# Designing a minibinder against a DUF2147 protein

The target is a DUF2147 domain-containing protein from Marinilabiliaceae. Its binding site spans several strands and the neighboring loops, and the binder is a 94-residue miniprotein.

Target sequence: MKKYLLSFALLLFTLASFGQKNTRIIGTWLTQDGDSKVSISQDADGTFVGQIIWLKNPTEENGSHKLDKHNPDEDLQKRKIIGLNILERFTYNDDEGEWTNGTIYDPKSGNTYKCYMWFDGNPNKLQVKGYIGFSLIGKKVSWTRVVGDA

Starting binder: MKKKLTKKQKEFEKISEEALKLIDENGEEEAEKIVEDYLYALKKNTDLDITEDGIEYLKEFFRKNKKKGNPREGMEKLIKFLRKFQYIIQLPYN

Co-folded model of the target and the binder:
């Protein structure tokens, strides 16, 4: 009887974990061109955020770290690119199977775009679409899950 | 300050240049089909994500943004409009 109680508790735990559709996006993601890695996590308020944790080329030609120098807020221009939160305030829309309502910040241009993200049947390939105004026309990139990265 | 186009940005410019040639070679009567073929080629070969409603919107954009008998003007404006999307989500900071 106690063996079956422990097995039943493990089954309940796995069923609860399986029901967490919105957490599939959590992980480390290699951007489409292979030049950066973004760590997606869930914030305390339940929204999803993404942080640049790695750059292929983290320094300028003079050896100094790449900075957020195109940020429209001059007070933020001296922060390093590594460590920036670039995905912010995403919520999971269960009806559409998408992470929506969020934005993506592009430190190369200093611009912020509306954004949504989804999977097309491969849990290791995250589709990311940014747009201006309405979503009929945008840019879609695919990010690849980094396996074994803690 | 851009040093080099990505592979997908190069593909966008190549497909756009080919579409301008077709517009110049075929004139206004063929222009709507050339625009439609151009948009589907971009969907297939670049990072642009254009819905079916987006296709119809962009065909109307082409029609609205040219003088009669000047389909090249419409295509140039369409290319300029779509080019800006090649530079959003550049997240690999190179």
């Amino acid at each position: 009887m106690k063996k079956y109680l422990l097995s039943f508790a493990l089954l309940l735990f796995t069923l609860a974990s399986f029901g967490q559709k919105n957490t599939r996006i959590i992980g480390t993601w290699l951007t489409q061109d292979g030049d950066s890695k973004v760590s997606i996590s869930q914030d305390a308020d339940g929204t999803f955020v993404g942080q640049i944790i790695w750059l292929k080329n983290p320094t300028e030609e003079n050896g100094s770290h790449k900075l957020d120098k195109h940020n429209p807020d001059e007070d933020l221009q001296k922060r390093k690119i590594i460590g920036l939160n670039i995905l912010e305030r995403f919520t999971y829309n269960d009806d559409e199977g998408e992470w929506t309502n969020g934005t993506i910040y592009d430190p190369k241009s200093g611009n912020t775009y509306k954004c949504y993200m989804w999977f097309d049947g491969n849990p290791n390939k995250l589709q990311v679409k940014g747009y201006i105004g309405f979503s009929l026309i945008g840019k879609k990139v695919s990010w690849t899950r980094v396996v074994g990265d803690a | 300050m851009k040093k080099k186009l990505t592979k997908k940005q190069k593909e966008f410019e190549k497909i756009s240049e080919e579409a301008l040639k077709l517009i110049d070679e075929n004139g206004e009567e063929e222009a709507e089909k050339i625009v439609e073929d151009y948009l589907y080629a971009l969907k297939k070969n670049t990072d642009l994500d254009i819905t079916e409603d987006g296709i119809e919107y962009l065909k109307e954009f082409f029609r609205k943004n040219k003088k009669k008998g000047n389909p090249r003007e419409g295509m140039e404006k369409l290319i300029k409009f779509l080019r800006k999307f090649q530079y959003i989500i550049q997240l690999p900071y190179n």

The structures and binding effects described here are computed predictions, not measurements. Each design modifies the baseline, meaning the best design so far, and is compared with it.

## The loop around binder position 49

Asp49→Leu replaces a binder loop residue that forms a salt bridge with target Lys129, rests against Lys140 and makes a backbone hydrogen bond with Gly138. Introducing it sharply decreases predicted affinity. No reliable bound structure emerges. Leucine cannot pair with a lysine's positive charge, so losing the salt bridge is a plausible cause.

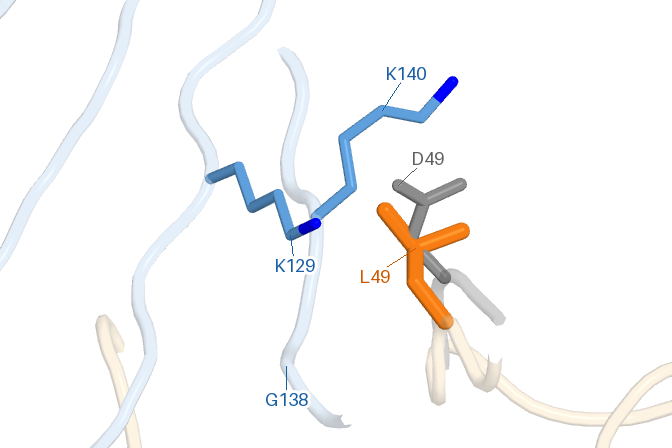
Asp49→Leu near target Lys129, Gly138 and Lys140, with the old side chain gray, the new one orange and target residues blue. Dashes in these pictures mark polar contacts in a single prediction; a bond that most other predictions lack is treated as absent in the text.

The next design combines Asp49→Glu, Lys84→Asp and Ile89→Phe. In the binder, Asp49 pairs with target Lys129, Lys84 has no steady partner, and Ile89 touches target Ile104, Lys129, Gly130 and Val141. Predicted affinity increases, and this becomes the baseline. Glu49 keeps the salt bridge, while Asp84 meets target Ser109 and hydrogen-bonds to Asn111. Phe89 lies against target Ile104, Val128 and Val141, with a backbone hydrogen bond to Asp106. The new polar contact and larger nonpolar surface could both help, but their contributions cannot be separated.

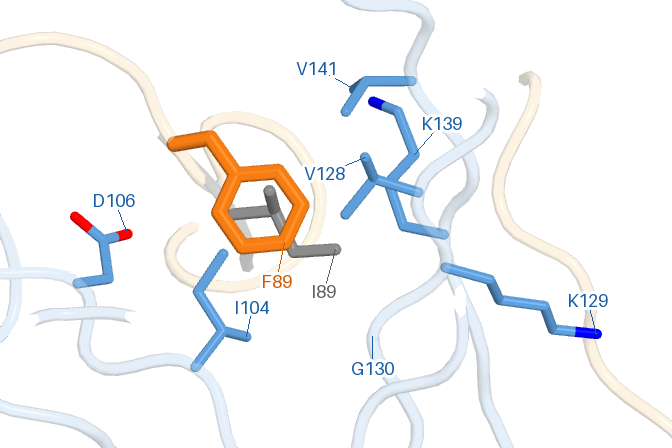
Ile89→Phe among target residues including Ile104, Asp106, Val128 and Val141.

Glu49→His, Gly54→Leu and Leu82→Val come together. Binder Glu49 bridges to target Lys129, Gly54 grazes target Leu136, and Leu82 makes no lasting target contact. Against the baseline, this design likely loses on binding by a wide margin. Its placement is uncertain. Losing the negative charge or adding bulk at position 54 might each be responsible.

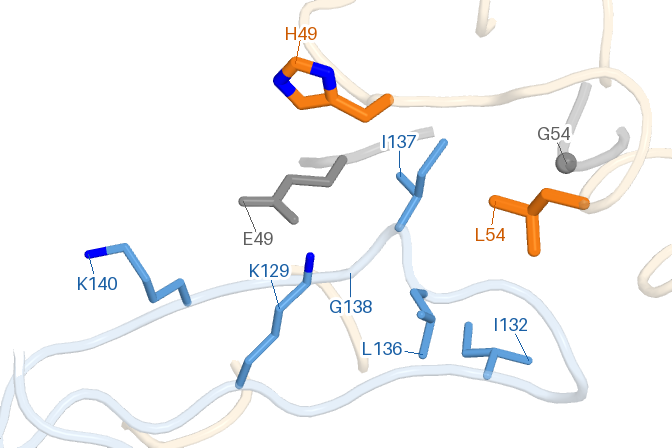
Glu49→His and Gly54→Leu near target Lys129, Leu136, Ile137 and Gly138.

## Helix 4 and the loop that follows it

Consider Leu48→Trp, Phe81→Ile and Phe85→Lys. Binder Leu48 brushes target Gly138, and Phe81 contacts target Ile132. Phe85 covers a broad target patch that includes Tyr113, Tyr131, Ile132, Ile137 and Gly138. Predicted affinity stands far below that of the baseline, with no dependable model of the complex. Placing a charge on this largely nonpolar patch may be costly, though the other substitutions could contribute.

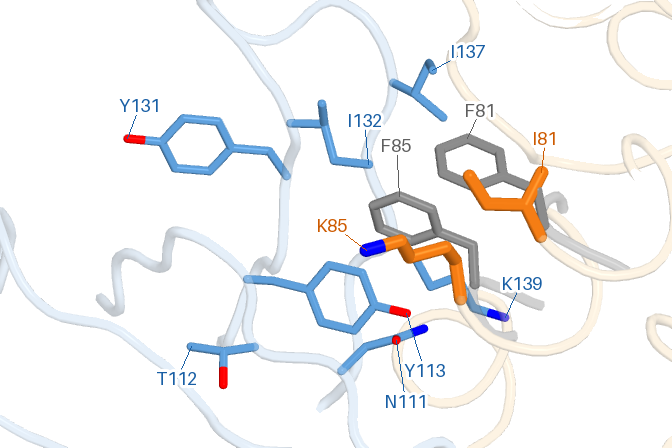
Phe85→Lys and Phe81→Ile laid onto the baseline's pose, near target Tyr113, Tyr131, Ile132 and Ile137.

Leu48→Asn, Phe85→Met and Tyr87→Trp alter the same patch-covering residue and two peripheral ones: binder Leu48 skims target Gly138, and Tyr87 skims target Asp106 and Lys108. Introducing them greatly decreases modelled affinity. The binder finds no convincing position, leaving no contacts to explain the loss. Methionine is nonpolar, so added charge at position 85 cannot explain this case.

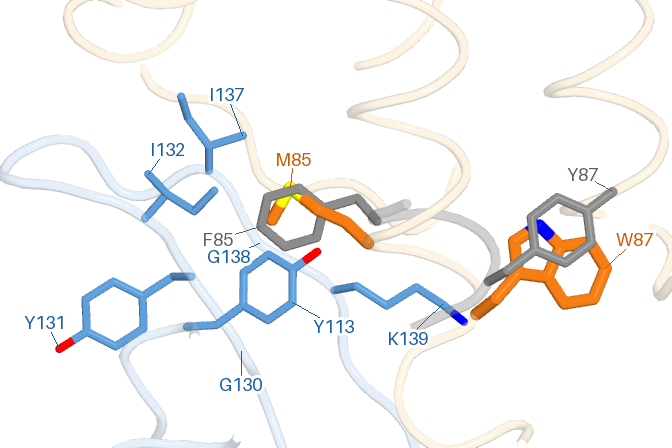
Phe85→Met and Tyr87→Trp near target Tyr113, Ile132, Ile137 and Lys139.

Another design carries Phe85→Tyr, Phe89→Leu and Leu91→Phe. Binder Phe85 occupies the Tyr113 patch, Phe89 lies on target Ile104, Val128 and Val141, and Leu91 now touches target Leu55. Expected affinity decreases steeply relative to the baseline, and the binding geometry is unresolved. A buried hydroxyl at position 85 or reduced packing at 89 could matter, but neither is tested alone.

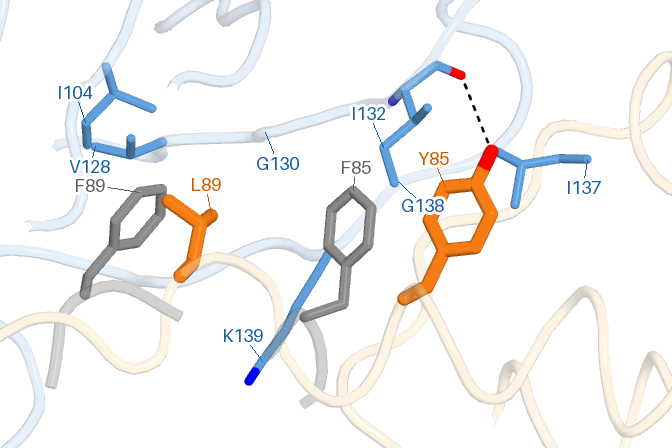
Phe89→Leu and Phe85→Tyr near target Ile104, Val128, Ile132 and Ile137.

Leu48→Phe, Phe81→Leu and Leu91→Met exchange nonpolar binder residues that touch target Gly138 (lightly), Ile132 and Leu55, respectively. Against the baseline, the combination is predicted to lose heavily on binding. Phe48 remains peripheral, Leu81 still meets target Ile132, and Met91 reaches target Ile52. Binder Asp47 loses its packing with target Lys139, while Ile50 gains target Ile137. These modest shifts do not explain so large a drop.

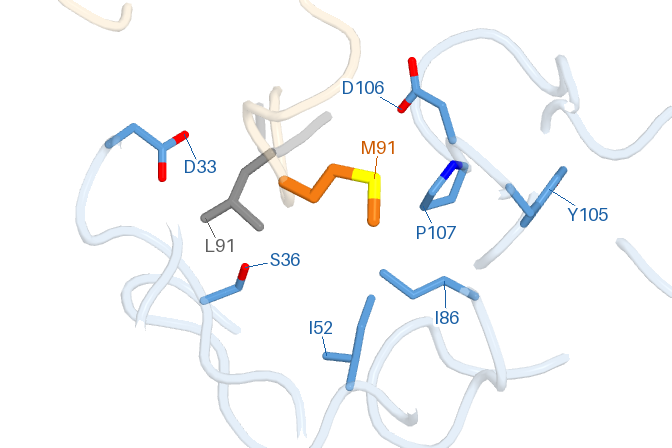
Leu91→Met with target residues including Asp33, Ile52, Ile86 and Pro107.

Ile88→Met changes a binder loop residue lying against target Tyr113 and Lys139. Computed affinity stands above that of the baseline, and the substitution is kept. Met88 retains both contacts and adds target Gly130 and Val141. Nearby, binder Phe89 trades target Val128 for Ile86, Asp106 and Pro107, while Phe85 releases Gly130 and Lys139. Methionine's longer, unbranched side chain probably reaches farther across the strands and lets its neighbors settle differently.

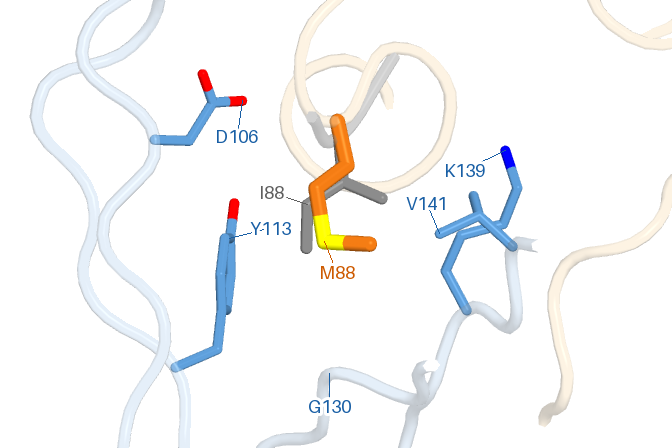
Ile88→Met near target Tyr113, Gly130, Lys139 and Val141.

Phe85→Trp enlarges the binder ring that contacts target Tyr113, Tyr131, Ile132, Ile137 and Gly138. Introducing it decreases predicted affinity. Trp85 adds target Gly130 and Lys139, but binder Met88 loses target Val141. The larger ring may crowd its neighbor: one residue can touch more of the target while the interface as a whole suffers.

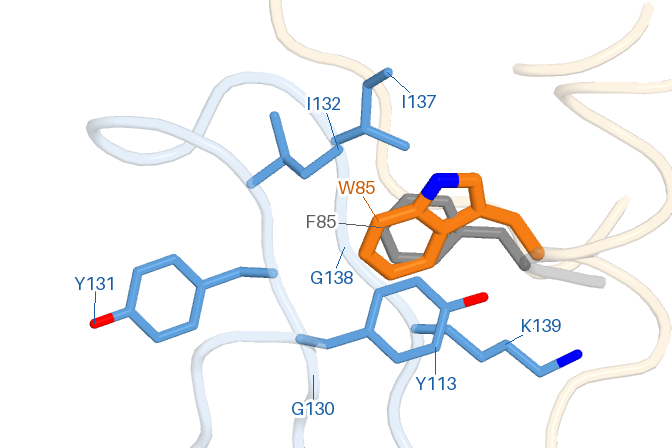
Phe85→Trp against target residues including Tyr113, Gly130, Ile132 and Lys139.

Phe85→Leu is paired with Gln86→Asn. Binder Phe85 sits on that same patch, and Gln86 forms a backbone hydrogen bond to target Lys139. Modelled affinity increases, and both substitutions enter the baseline. Leu85 contacts target Tyr113, Ile137, Gly138 and Lys139, and its backbone hydrogen-bonds to Tyr113. Asn86 adds a side-chain hydrogen bond to Lys139. Binder Tyr57 now reaches target Ile132, and Met88 exchanges target Lys139 for Ile104. Smaller side chains may let the helix sit closer, although neither substitution can claim the gain alone.

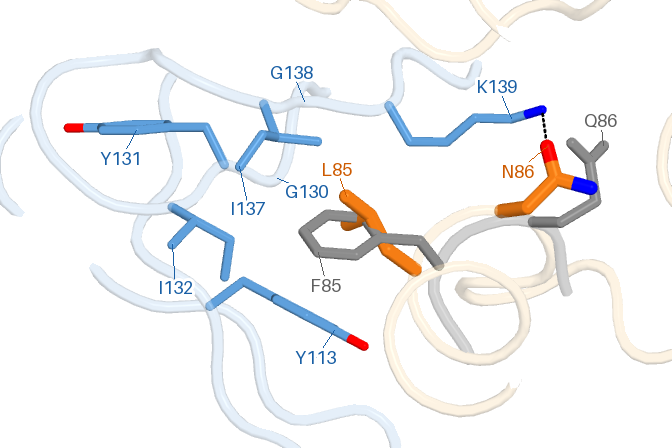
Phe85→Leu and Gln86→Asn near target Tyr113, Ile137, Gly138 and Lys139.

Gln90→Asp changes a binder residue that hydrogen-bonds to target Gln32 and touches Val141. Against the baseline, it likely wins on binding, so it is carried forward. Asp90 preserves both interactions and adds a salt bridge with target Lys139 and a backbone hydrogen bond to Asp33. Binder Asn86 gives up its side-chain bond to Lys139. The lysine presumably finds a better partner in a carboxylate than in a neutral amide.

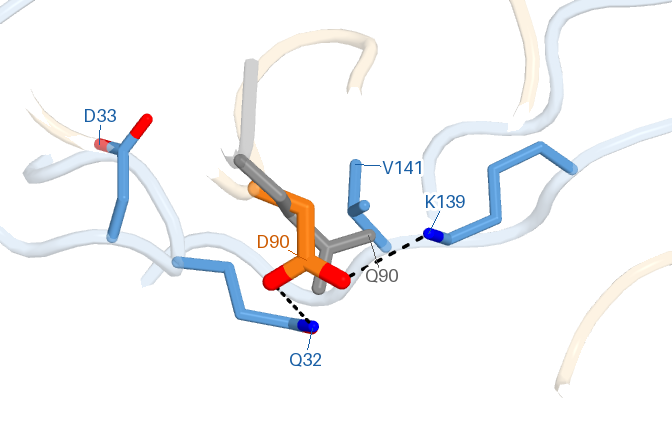
Gln90→Asp with target Gln32, Asp33, Lys139 and Val141.

## Where helices 3 and 4 meet the target

Gly54→Ser adds a small side chain in binder helix 3, where glycine only just touches target Leu136 and Ile137. Predicted affinity stands far below that of the baseline. Ser54 presses against both residues. Elsewhere, some backbone hydrogen bonds form, but binder Asp47, Met88 and Phe89 lose target Lys139, Ile104 and Thr31, respectively. Glycine probably permits a close approach that even serine disturbs, consistent with the earlier leucine design.

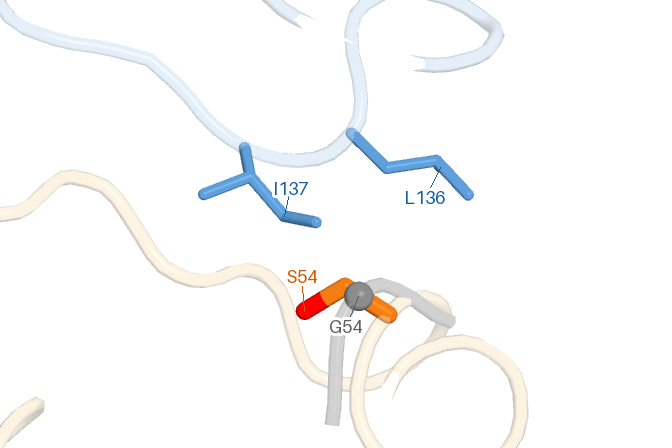
Gly54→Ser beside target Leu136 and Ile137.

Asp84→Arg reverses the charge of a binder residue that touches target Ser109 and hydrogen-bonds to Asn111. Introducing it strongly decreases expected affinity. Arg84 makes only glancing contact with target Asn111 and Tyr113. Binder Leu85 loses its hydrogen bond to Tyr113, and Tyr57 loses target Ile132 and Leu136. A short acid seems to suit this polar spot better than a long positive side chain, which agrees with the starting lysine finding no steady partner.

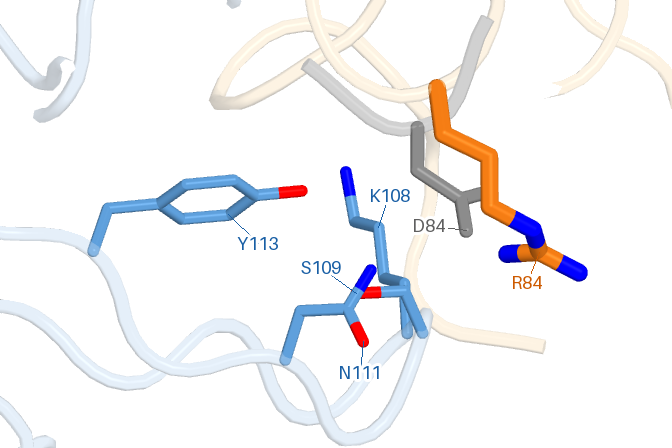
Asp84→Arg near target Lys108, Ser109, Asn111 and Tyr113.

Gly54→Val and Leu82→Ala alter two lightly contacting binder residues, the first beside target Leu136 and Ile137, the second beside Ile137. Computed affinity decreases greatly relative to the baseline. No trustworthy complex is obtained. Valine may obstruct the close approach at position 54, while trimming Leu82 could also weaken the binder's own packing.

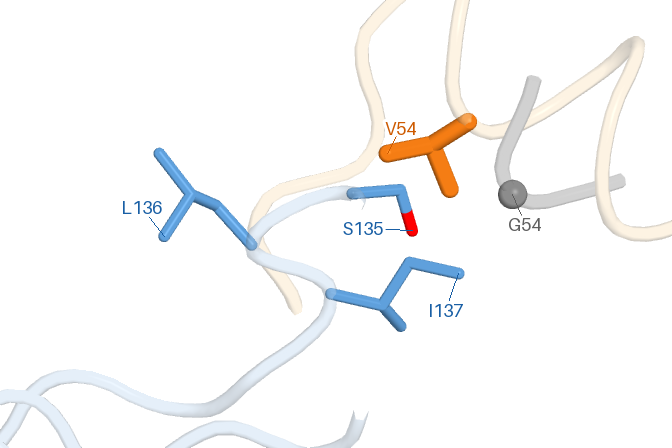
Gly54→Val beside target Ser135, Leu136 and Ile137.

Phe81→Met replaces the binder ring resting on target Ile132. Against the baseline, it likely ties on binding, and Phe81 stays. Met81 keeps the Ile132 contact, while binder Ile50 and Tyr93 pick up target Ile137 and Pro107. An aromatic ring appears dispensable here. The earlier isoleucine and leucine variants carried other substitutions, so their effects at this position remain unclear.

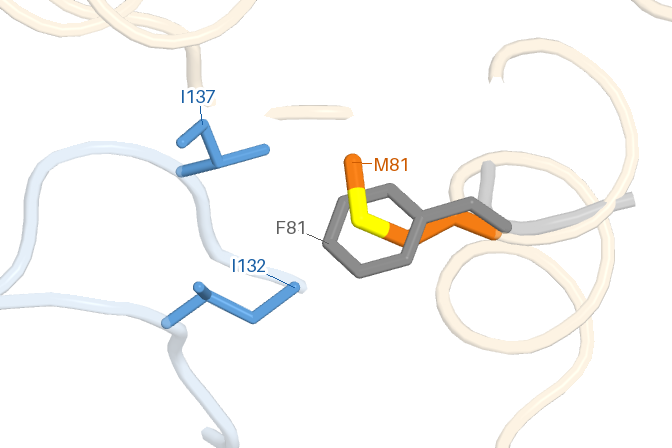
Phe81→Met near target Ile132 and Ile137.

## The acidic loop and the start of helix 3

Asp47→Leu, Glu49→Gln and Gly54→Ile are made together. Binder Asp47 lies against target Lys139, Glu49 pairs with Lys129, and Gly54 sits just beside Leu136 and Ile137. Predicted affinity stands well below that of the baseline, a large drop with no settled binding mode. Removing two acids near target lysines and adding bulk at position 54 are both plausible causes, in keeping with the earlier designs.

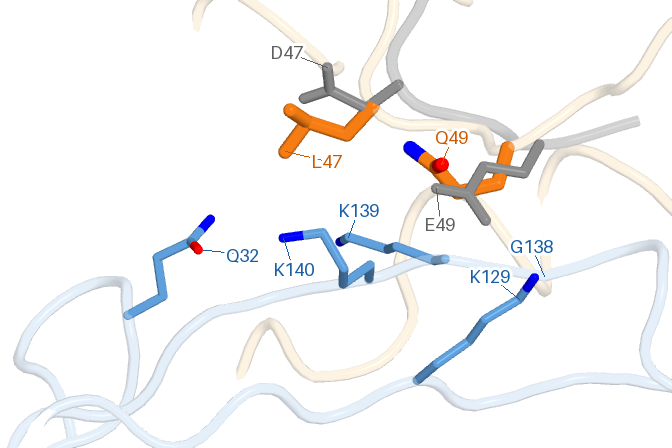
Glu49→Gln and Asp47→Leu near target Gln32, Lys129, Lys139 and Lys140.

## The whole interface

The best design overall carries Asp49→Glu, Lys84→Asp, Phe85→Leu, Gln86→Asn, Ile88→Met, Ile89→Phe and Gln90→Asp. It is predicted to bind far better than the starting binder, and its interface is modelled with confidence.

Final binder: MKKKLTKKQKEFEKISEEALKLIDENGEEEAEKIVEDYLYALKKNTDLEITEDGIEYLKEFFRKNKKKGNPREGMEKLIKFLRDLNYMFDLPYN

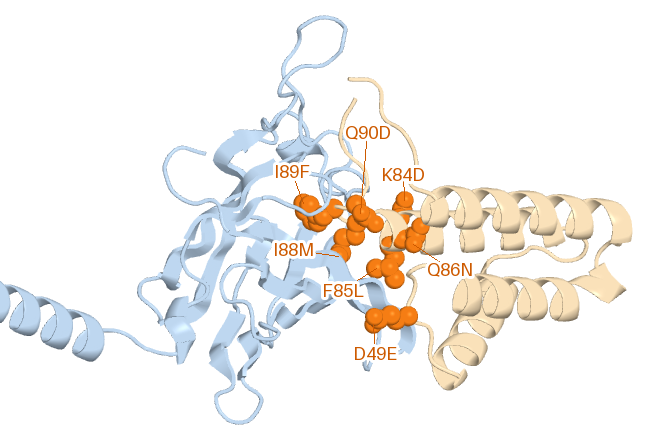
The final complex, with the target pale blue, the binder pale orange and side chains that differ from the start shown as orange spheres.

The predictions favor a nonpolar center flanked by acids. Binder Leu85 and Met88 share target Tyr113, while Phe89 covers target Ile86, Ile104 and Trp143. Position 88 prefers methionine to isoleucine, and position 85 accommodates leucine alongside Asn86. Binder Tyr57, Leu58 and Phe81 cover the target's Ile132, Leu136 and Ile137 surface, with methionine an acceptable alternative at 81.

Around this center, the models favor acids at binder positions 49 and 90 to pair with target Lys129 and Lys139, and aspartate at 84 to hydrogen-bond with target Asn111. Backbone hydrogen bonds from binder residues 49 and 51 to target Gly138 and Leu136 help hold the loop in place.

The predictions argue against removing the charge at position 49, placing arginine at 84 or enlarging 85 to tryptophan. They also favor keeping Gly54, since every design with a side chain there is predicted to bind far less well.